# Tuning a nanobody against a RelE/ParE family toxin

Target, a type II toxin-antitoxin system RelE/ParE family toxin from Pseudomonadota: MRLVWSAMARNDRLRIMTVVAQDNPAAAVALDEAFRDKARRAARNPRLYKPGRCIETHEIVVTPNYVMIYQVQEDEVEILRILHARQQWP

Starting nanobody: QVQLVESGGGLVQAGGSLKVSCAASGRTYGYGFMAWFRQAPGKEREFVSGILRSGSTEYADSVKGRFTISRDNTKNTVSLQMDSLKPEDTAVYYCAAGLLIRGFGGFRIEVDYWGQGTQVTVSS

This is the structural model for those sequences.
Amino acid sequence: MRLVWSAMARNDRLRIMTVVAQDNPAAAVALDEAFRDKARRAARNPRLYKPGRCIETHEIVVTPNYVMIYQVQEDEVEILRILHARQQWP
Amino acid sequence: QVQLVESGGGLVQAGGSLKVSCAASGRTYGYGFMAWFRQAPGKEREFVSGILRSGSTEYADSVKGRFTISRDNTKNTVSLQMDSLKPEDTAVYYCAAGLLIRGFGGFRIEVDYWGQGTQVTVSS
């Protein structure tokens, strides 16, 4: 399936990369590559990852600290958000 | 960024009806949860109604039985039909796109995109 990143998800990637790179540039690169690679896996097999806490979405645990939220459309997987697992979201 | 544009607001007498519509451009129409919020002067913005991609709907208790949310996939619009309007329904109505999260004891909405709002005024 085609992989699409929402505007919010692209902003999430940039924000996370910026924050992590302040402490460890190599870790920031590795993390962003993990986001990309897991998103590409979801596009190849949209049902690989289980339904998430957000209704009618799927959730990818990338690390203990980061999750990606995606939805599946007719011919696309869209990454909606990347969230920090320990930050409050209900 | 994708825009949400509301229309259809106006002045109506109590007991009357009004329909507000939200045109979603780009990819926002297919976003997880599309919703209407409203904000009366001096009050916090509150959830009114929302609709999932599946067509499943949610309503605030205060509007159940009076308001009906719907979507039109050919026009990429989400509409709110408001019947039996009361003066307390007077507010700016906002279209929103975001995520519906089932939490302990209820649900929460994380809004990612807001429209600019349309004024609805219900005279007594």

The site includes the target's C54–T57 loop, a strand surface bearing Q71, Q73, E76, L80 and R81, the helical M8, and the terminal W89 and P90. The binder's CDR1 meets the strands, CDR2 meets the loop, and CDR3 reaches from that loop to the terminus and helix.

All structures and outcomes here are computed, not measured in a lab. Numbering is sequential along each chain rather than by an antibody scheme. Every swap changes a binder residue in the running best, which is initially the starting nanobody.

## Step 1: Y31→R

Should we worry that Y31→R might wreck binding?

Prediction: Yes, binding is expected to worsen. In CDR1, Y31 rests against the target's L80, whereas with arginine the complex cannot be placed reliably. A charged side chain is probably a poor substitute for a ring beside this leucine.

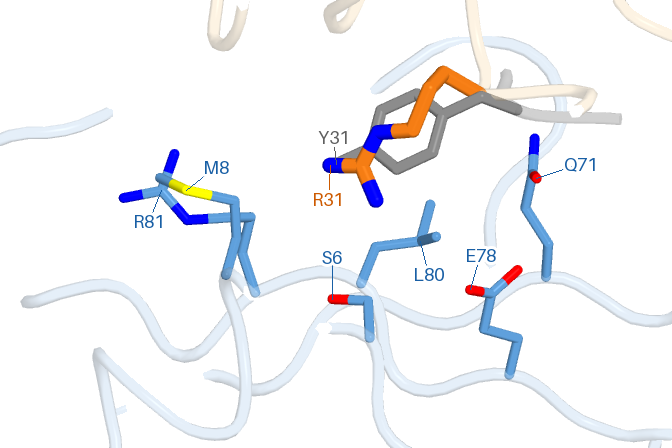
Y31→R beside target M8, L80 and R81, with the old side chain gray, the new one orange and target residues blue. Dashes in these pictures mark polar contacts in a single prediction; only those that persist from model to model count as bonds in the text.

## Step 2: G32→P

Does G32→P push affinity up or down?

Prediction: Up, as modelled, and the swap is carried forward. The CDR1 glycine offers a backbone hydrogen bond to the target's Q71, while proline nestles against target T57, Q71 and L80. Its ring plausibly fills space and stiffens the loop. Binder Y29 also gains contact with target Q73 and E76, though binder R27 loses its salt bridge to E76.

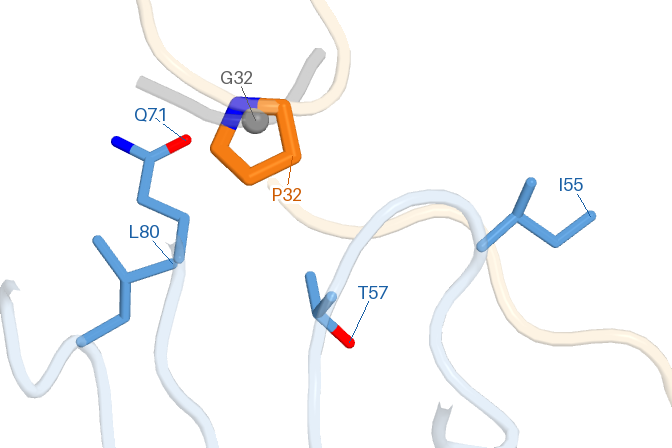
G32→P among target I55, T57, Q71 and L80.

## Step 3: S54→K

Relative to the running best, is the S54→K variant a tighter or looser binder?

Prediction: Neither; computed affinity is about the same, so serine stays. This CDR2 position keeps its backbone hydrogen bond to the target's E56 and trades a side-chain bond for packing. The opposite charges bring no evident benefit.

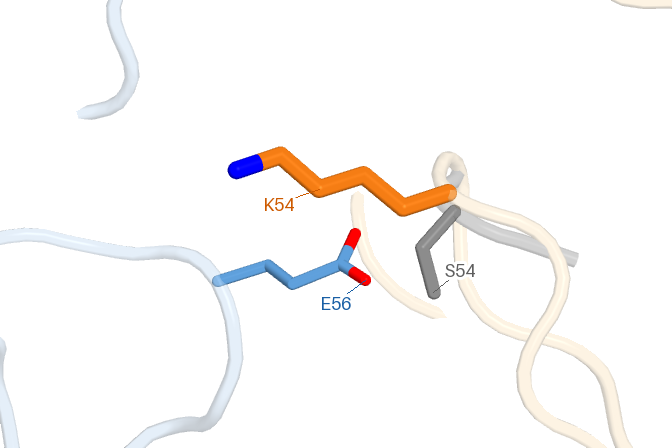
S54→K beside target E56.

## Step 4: L100→T

What does L100→T do to the interaction?

Prediction: It loosens the modelled interaction. The main-chain hydrogen bond between this CDR3 residue and the target's I55 survives, but the packing against I55 disappears. A polar, beta-branched side chain may sit poorly next to that hydrophobic partner.

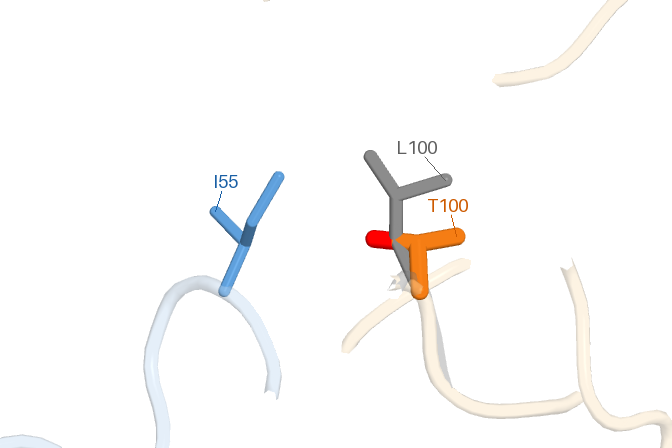
L100→T beside target I55.

## Step 5: L52→W

Does L52→W compromise binding?

Prediction: Yes, binding is predicted to suffer badly. In CDR2, L52 lies against the target's I55 and E56, and tryptophan leaves no dependable binding arrangement. The indole is probably too bulky to fit against this loop.

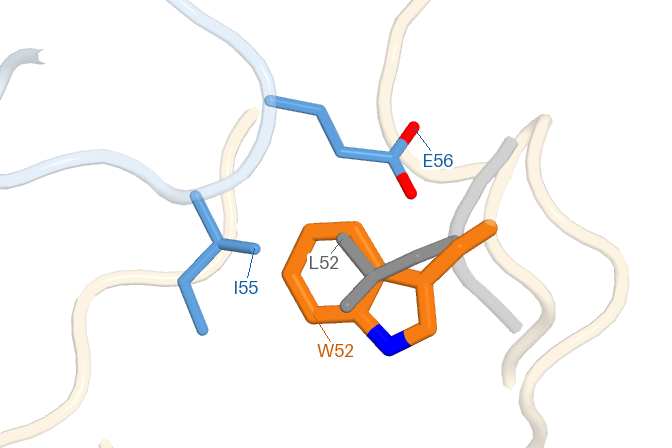
L52→W beside target I55 and E56.

## Step 6: Y29→E/D112→V

Is there reason to fear that Y29→E/D112→V harms binding?

Prediction: Yes, weaker binding is expected. In CDR1, E29 still touches target Q73 but no longer E76, whose like charge may repel it. In CDR3, V112 contacts target L80 and R81 but gives up M8 and the salt bridge to R81. Either swap could be responsible.

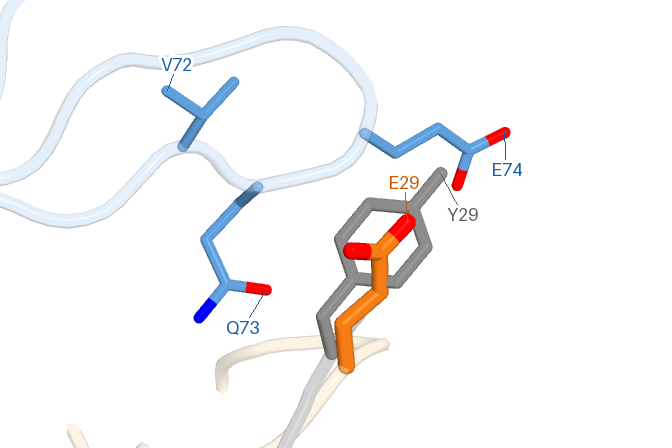
Y29→E near target V72, Q73 and E74, with the old binder overlaid on the new pose.

## Step 7: Y29→M

Which way does Y29→M move affinity?

Prediction: Down, by computation. Tyrosine lies against the target's Q73 and E76, while methionine only grazes Q73. The binder's R53 also loses its hydrogen bond to target Q71. A flat ring with a hydroxyl may suit this polar surface better than a flexible, nonpolar chain.

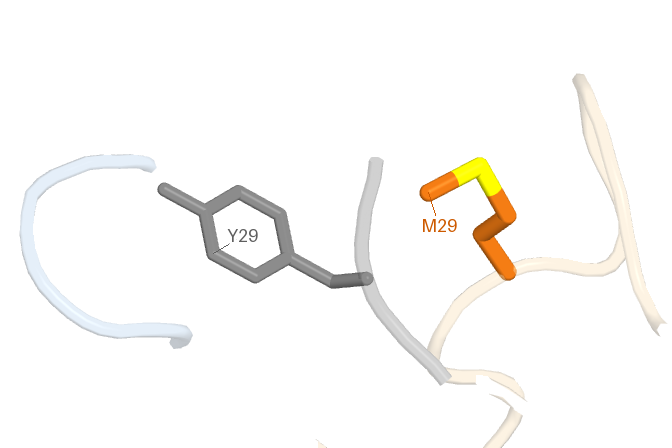
Y29→M with the old binder overlaid on the new pose and no target residue near enough to draw.

## Step 8: Y113→S

Does the Y113→S variant bind more tightly or more loosely than the running best?

Prediction: More loosely, as modelled. At the end of CDR3, Y113 leans on the target's M8, whereas serine makes no lasting contact. Binder Y31 shifts from target L80 to M8, but this apparently cannot make up for the lost ring.

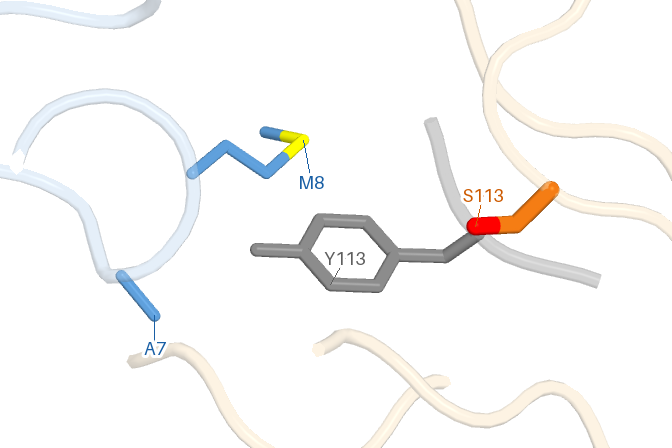
Y113→S near target A7 and M8.

## Step 9: R53→Y/L100→A

How does R53→Y/L100→A affect the interaction?

Prediction: The computed interaction holds, and the running best is unchanged. In CDR2, Y53 keeps the backbone bond to target E56 but replaces hydrogen bonds to Q71 and Q73 with packing on Q73. Binder A100 keeps only its main-chain bond to target I55.

Threonine loses the same packing and fares worse, so that loss alone may not explain step 4. Alternatively, Y53 or the restored salt bridge from binder R27 to target E76 may compensate here.

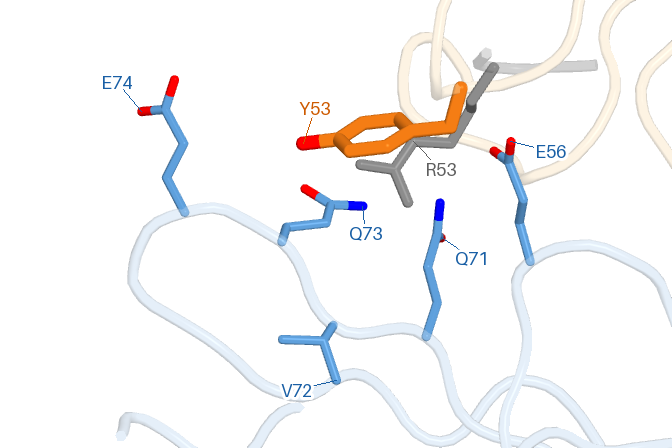
Binder R53→Y near target E56, Q71 and Q73.

## Step 10: P32→L/E110→D

Is binding compromised by P32→L/E110→D?

Prediction: Yes, a large loss is expected. Beforehand, P32 fits against target T57, Q71 and L80, and E110 in CDR3 merely brushes target R81. Afterwards the binder has no trustworthy placement. Losing the well-packed proline seems the likelier cause, but the swaps are not tested separately.

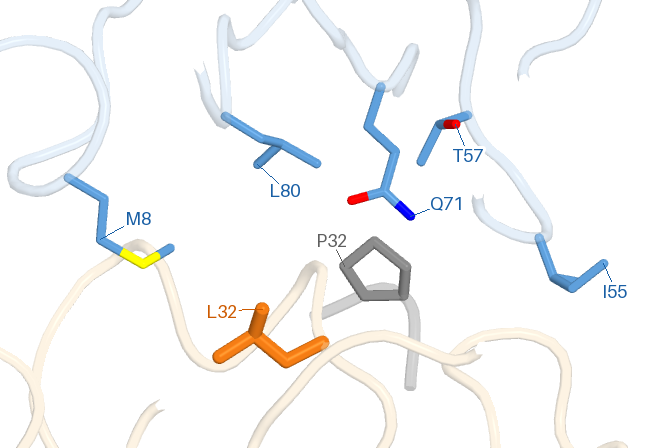
P32→L among target M8, I55, T57, Q71 and L80.

## Step 11: S54→A

Should we be concerned that S54→A might spoil binding?

Prediction: No, it seems to leave modelled binding alone, and serine stays. Alanine loses the side-chain hydrogen bond to target E56 but keeps the backbone one. Together with the lysine result, this suggests that the hydroxyl is dispensable.

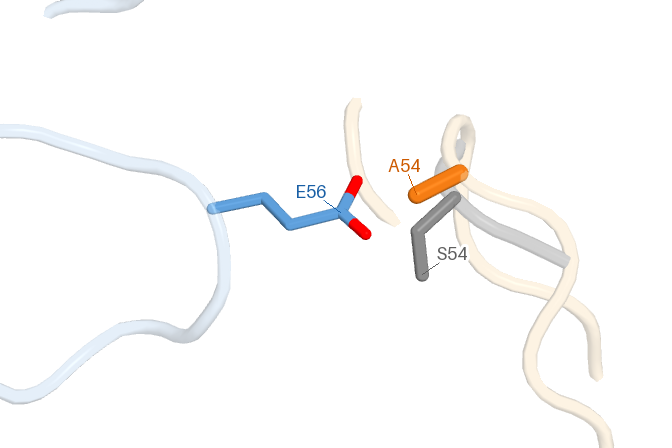
S54→A beside target E56.

## Step 12: R108→S

Does R108→S raise or lower affinity?

Prediction: Neither, it seems, in the computed complex, so arginine stays. In the running best, this CDR3 residue only skims the target's W89 and P90, and serine still skims P90. There is apparently little to lose.

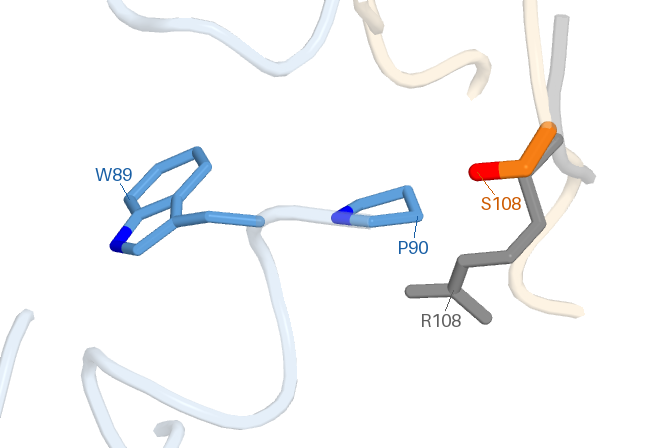
R108→S near target W89 and P90.

## Step 13: I101→P

Compared with the running best, is the I101→P variant tighter or looser?

Prediction: Neither; expected affinity is similar, and the swap is not kept. Both side chains at this CDR3 position touch target C54, with proline exchanging W89 for P90. Binder L99 picks up W89, which may even out the trade.

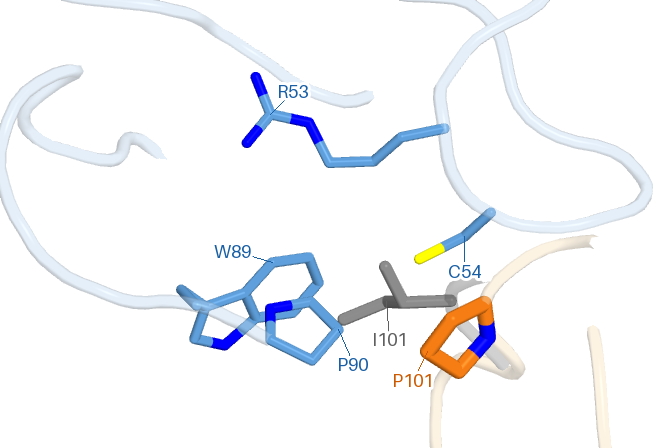
I101→P among target R53, C54, W89 and P90.

## Step 14: E110→L

What happens to the interaction with E110→L?

Prediction: It is modelled to tighten, giving a new running best. Glutamate hardly reaches target R81, whereas leucine settles against target P90. Binder D112 also adds packing on R81. A nonpolar side chain seems better matched to the surface around the terminal proline.

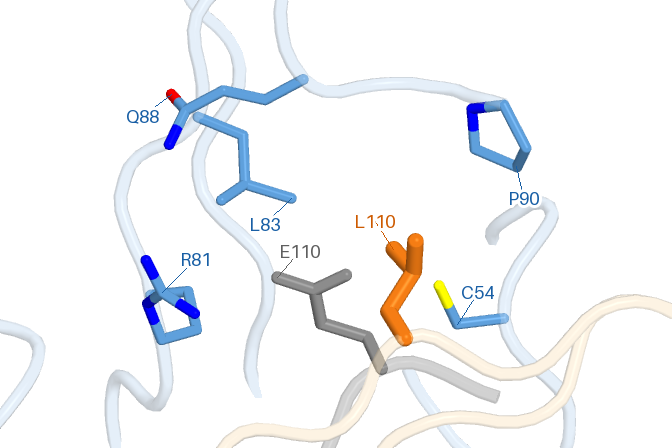
E110→L near target R81, L83 and P90.

## Step 15: L110→Y/D112→Y

Does L110→Y/D112→Y undermine binding?

Prediction: Yes, predicted binding falls sharply. Binder Y110 keeps target P90 and adds W89, while binder Y112 still touches target M8 and R81 but cannot form the salt bridge. Both steps that remove D112 fare poorly, which suggests that its charge matters, though neither isolates it. Two large rings could also crowd the interface.

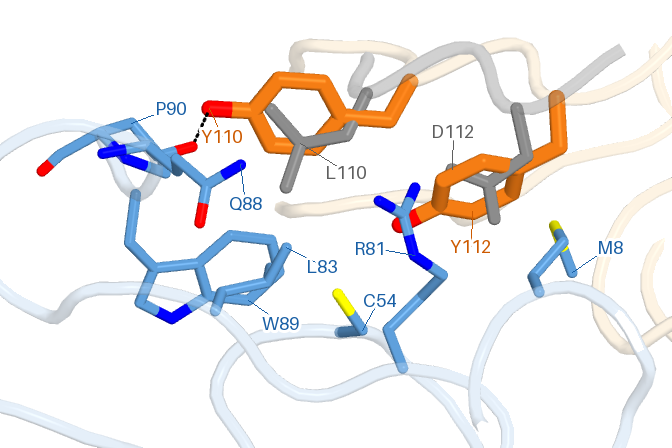
L110→Y/D112→Y near target M8, R81, W89 and P90.

## Step 16: M34→L

Need we worry that M34→L might ruin binding?

Prediction: No, it is expected to enhance binding and is carried forward. Neither side chain at this CDR1 position touches the target consistently. Elsewhere, binder R27 regains its salt bridge to target E76 while nearing the like-charged R2, and binder Y29 and R108 lose packing. These mixed changes do not explain the gain.

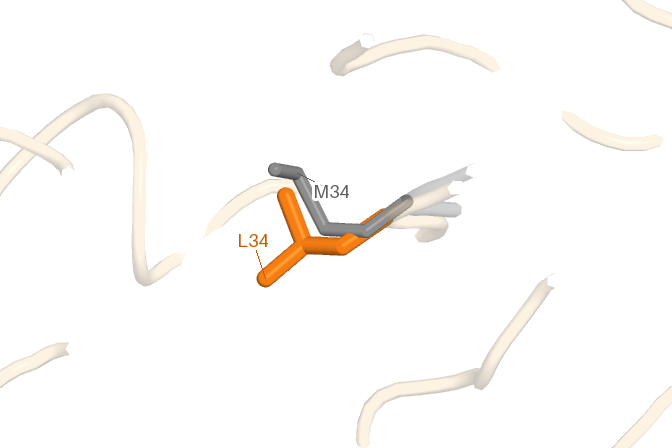
M34→L, with no target residue near enough to draw.

## Step 17: E58→L/I101→F

Does affinity go up or down with E58→L/I101→F?

Prediction: Up, by computation, and both swaps join the running best. Binder I101 touches target C54 and P90, while F101 also reaches target R53, I69 and W89. Nearby, binder R102 gains a main-chain hydrogen bond to target R53, and binder F107 meets target I55.

Position 58 in CDR2 has no persistent contact before or after. The phenyl ring filling a largely hydrophobic patch is therefore the likelier explanation, but a contribution from L58 cannot be excluded.

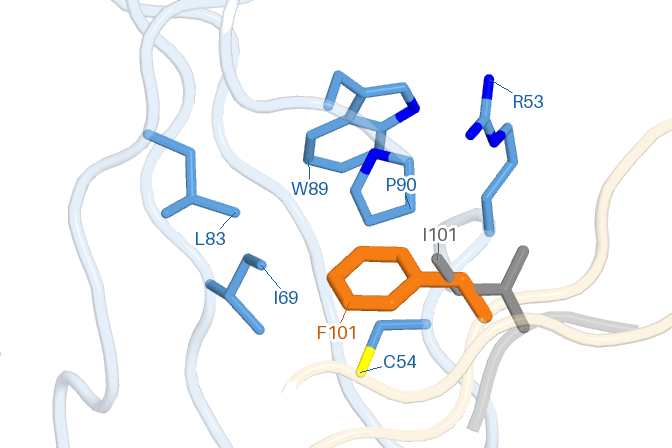
I101→F among target R53, C54, I69, L83, W89 and P90.

## Step 18: P32→S

Is the P32→S variant a tighter or looser binder than the running best?

Prediction: Far looser, as modelled, so proline stays. Serine makes a backbone hydrogen bond to target Q71, as the starting glycine does, but loses the packing on T57, Q71 and L80. Proline's compact shape and rigidity appear to be worth much more than that bond.

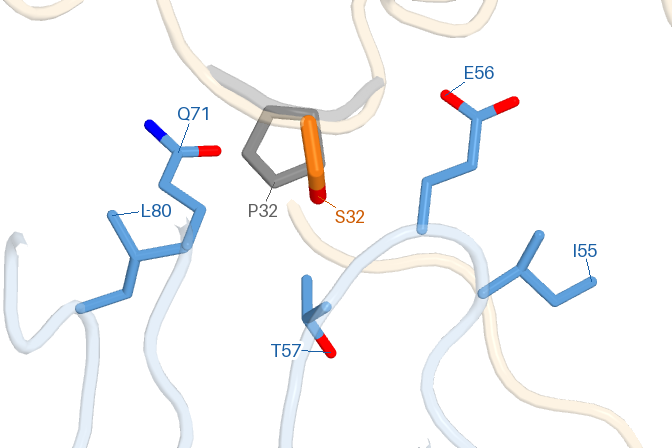
P32→S among target I55, E56, T57, Q71 and L80.

## What this target wants from a binder

The overall best design comes from step 17 and carries G32→P/M34→L/E58→L/I101→F/E110→L. It is predicted to bind far better than the start, with a confidently modelled interface.

Final sequence: QVQLVESGGGLVQAGGSLKVSCAASGRTYGYPFLAWFRQAPGKEREFVSGILRSGSTLYADSVKGRFTISRDNTKNTVSLQMDSLKPEDTAVYYCAAGLLFRGFGGFRILVDYWGQGTQVTVSS

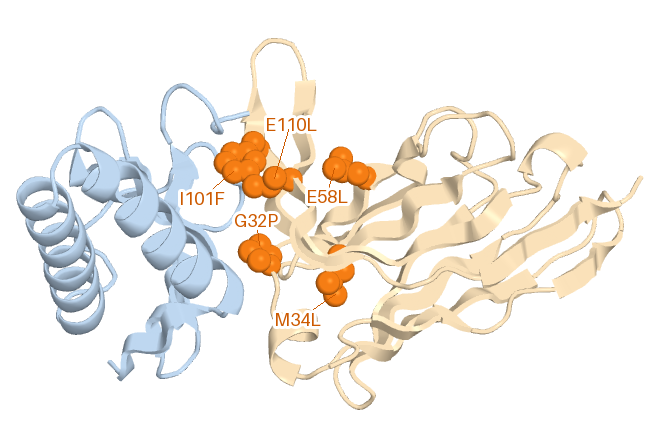
The whole final complex, with the target pale blue, the binder pale orange and side chains that differ from the start as orange spheres.

The predictions favor well-fitted nonpolar side chains around a set of backbone hydrogen bonds, which join binder positions 53, 54, 100 and 102 to the target's R53–E56 stretch. They favor proline at binder position 32 against target T57, Q71 and L80, and leucines at 52 and 100 beside target I55. Leucine is also preferred at 110, where it ends up against target L83. Binder F101 appears to suit the patch around target C54 and W89, though it is tested only with L58, and binder L34 seems to help indirectly.

The predictions also favor keeping binder Y113 on target M8 and, less certainly, D112 paired with target R81. Binder Y29 outperforms methionine, although its packing is absent from the final interface. Binder positions 54 and 108 tolerate the swaps tried.

The binder changes to avoid, by these predictions, are tryptophan at 52, arginine at 31, threonine at 100, serine at 113, paired tyrosines at 110 and 112, and giving up the proline at 32.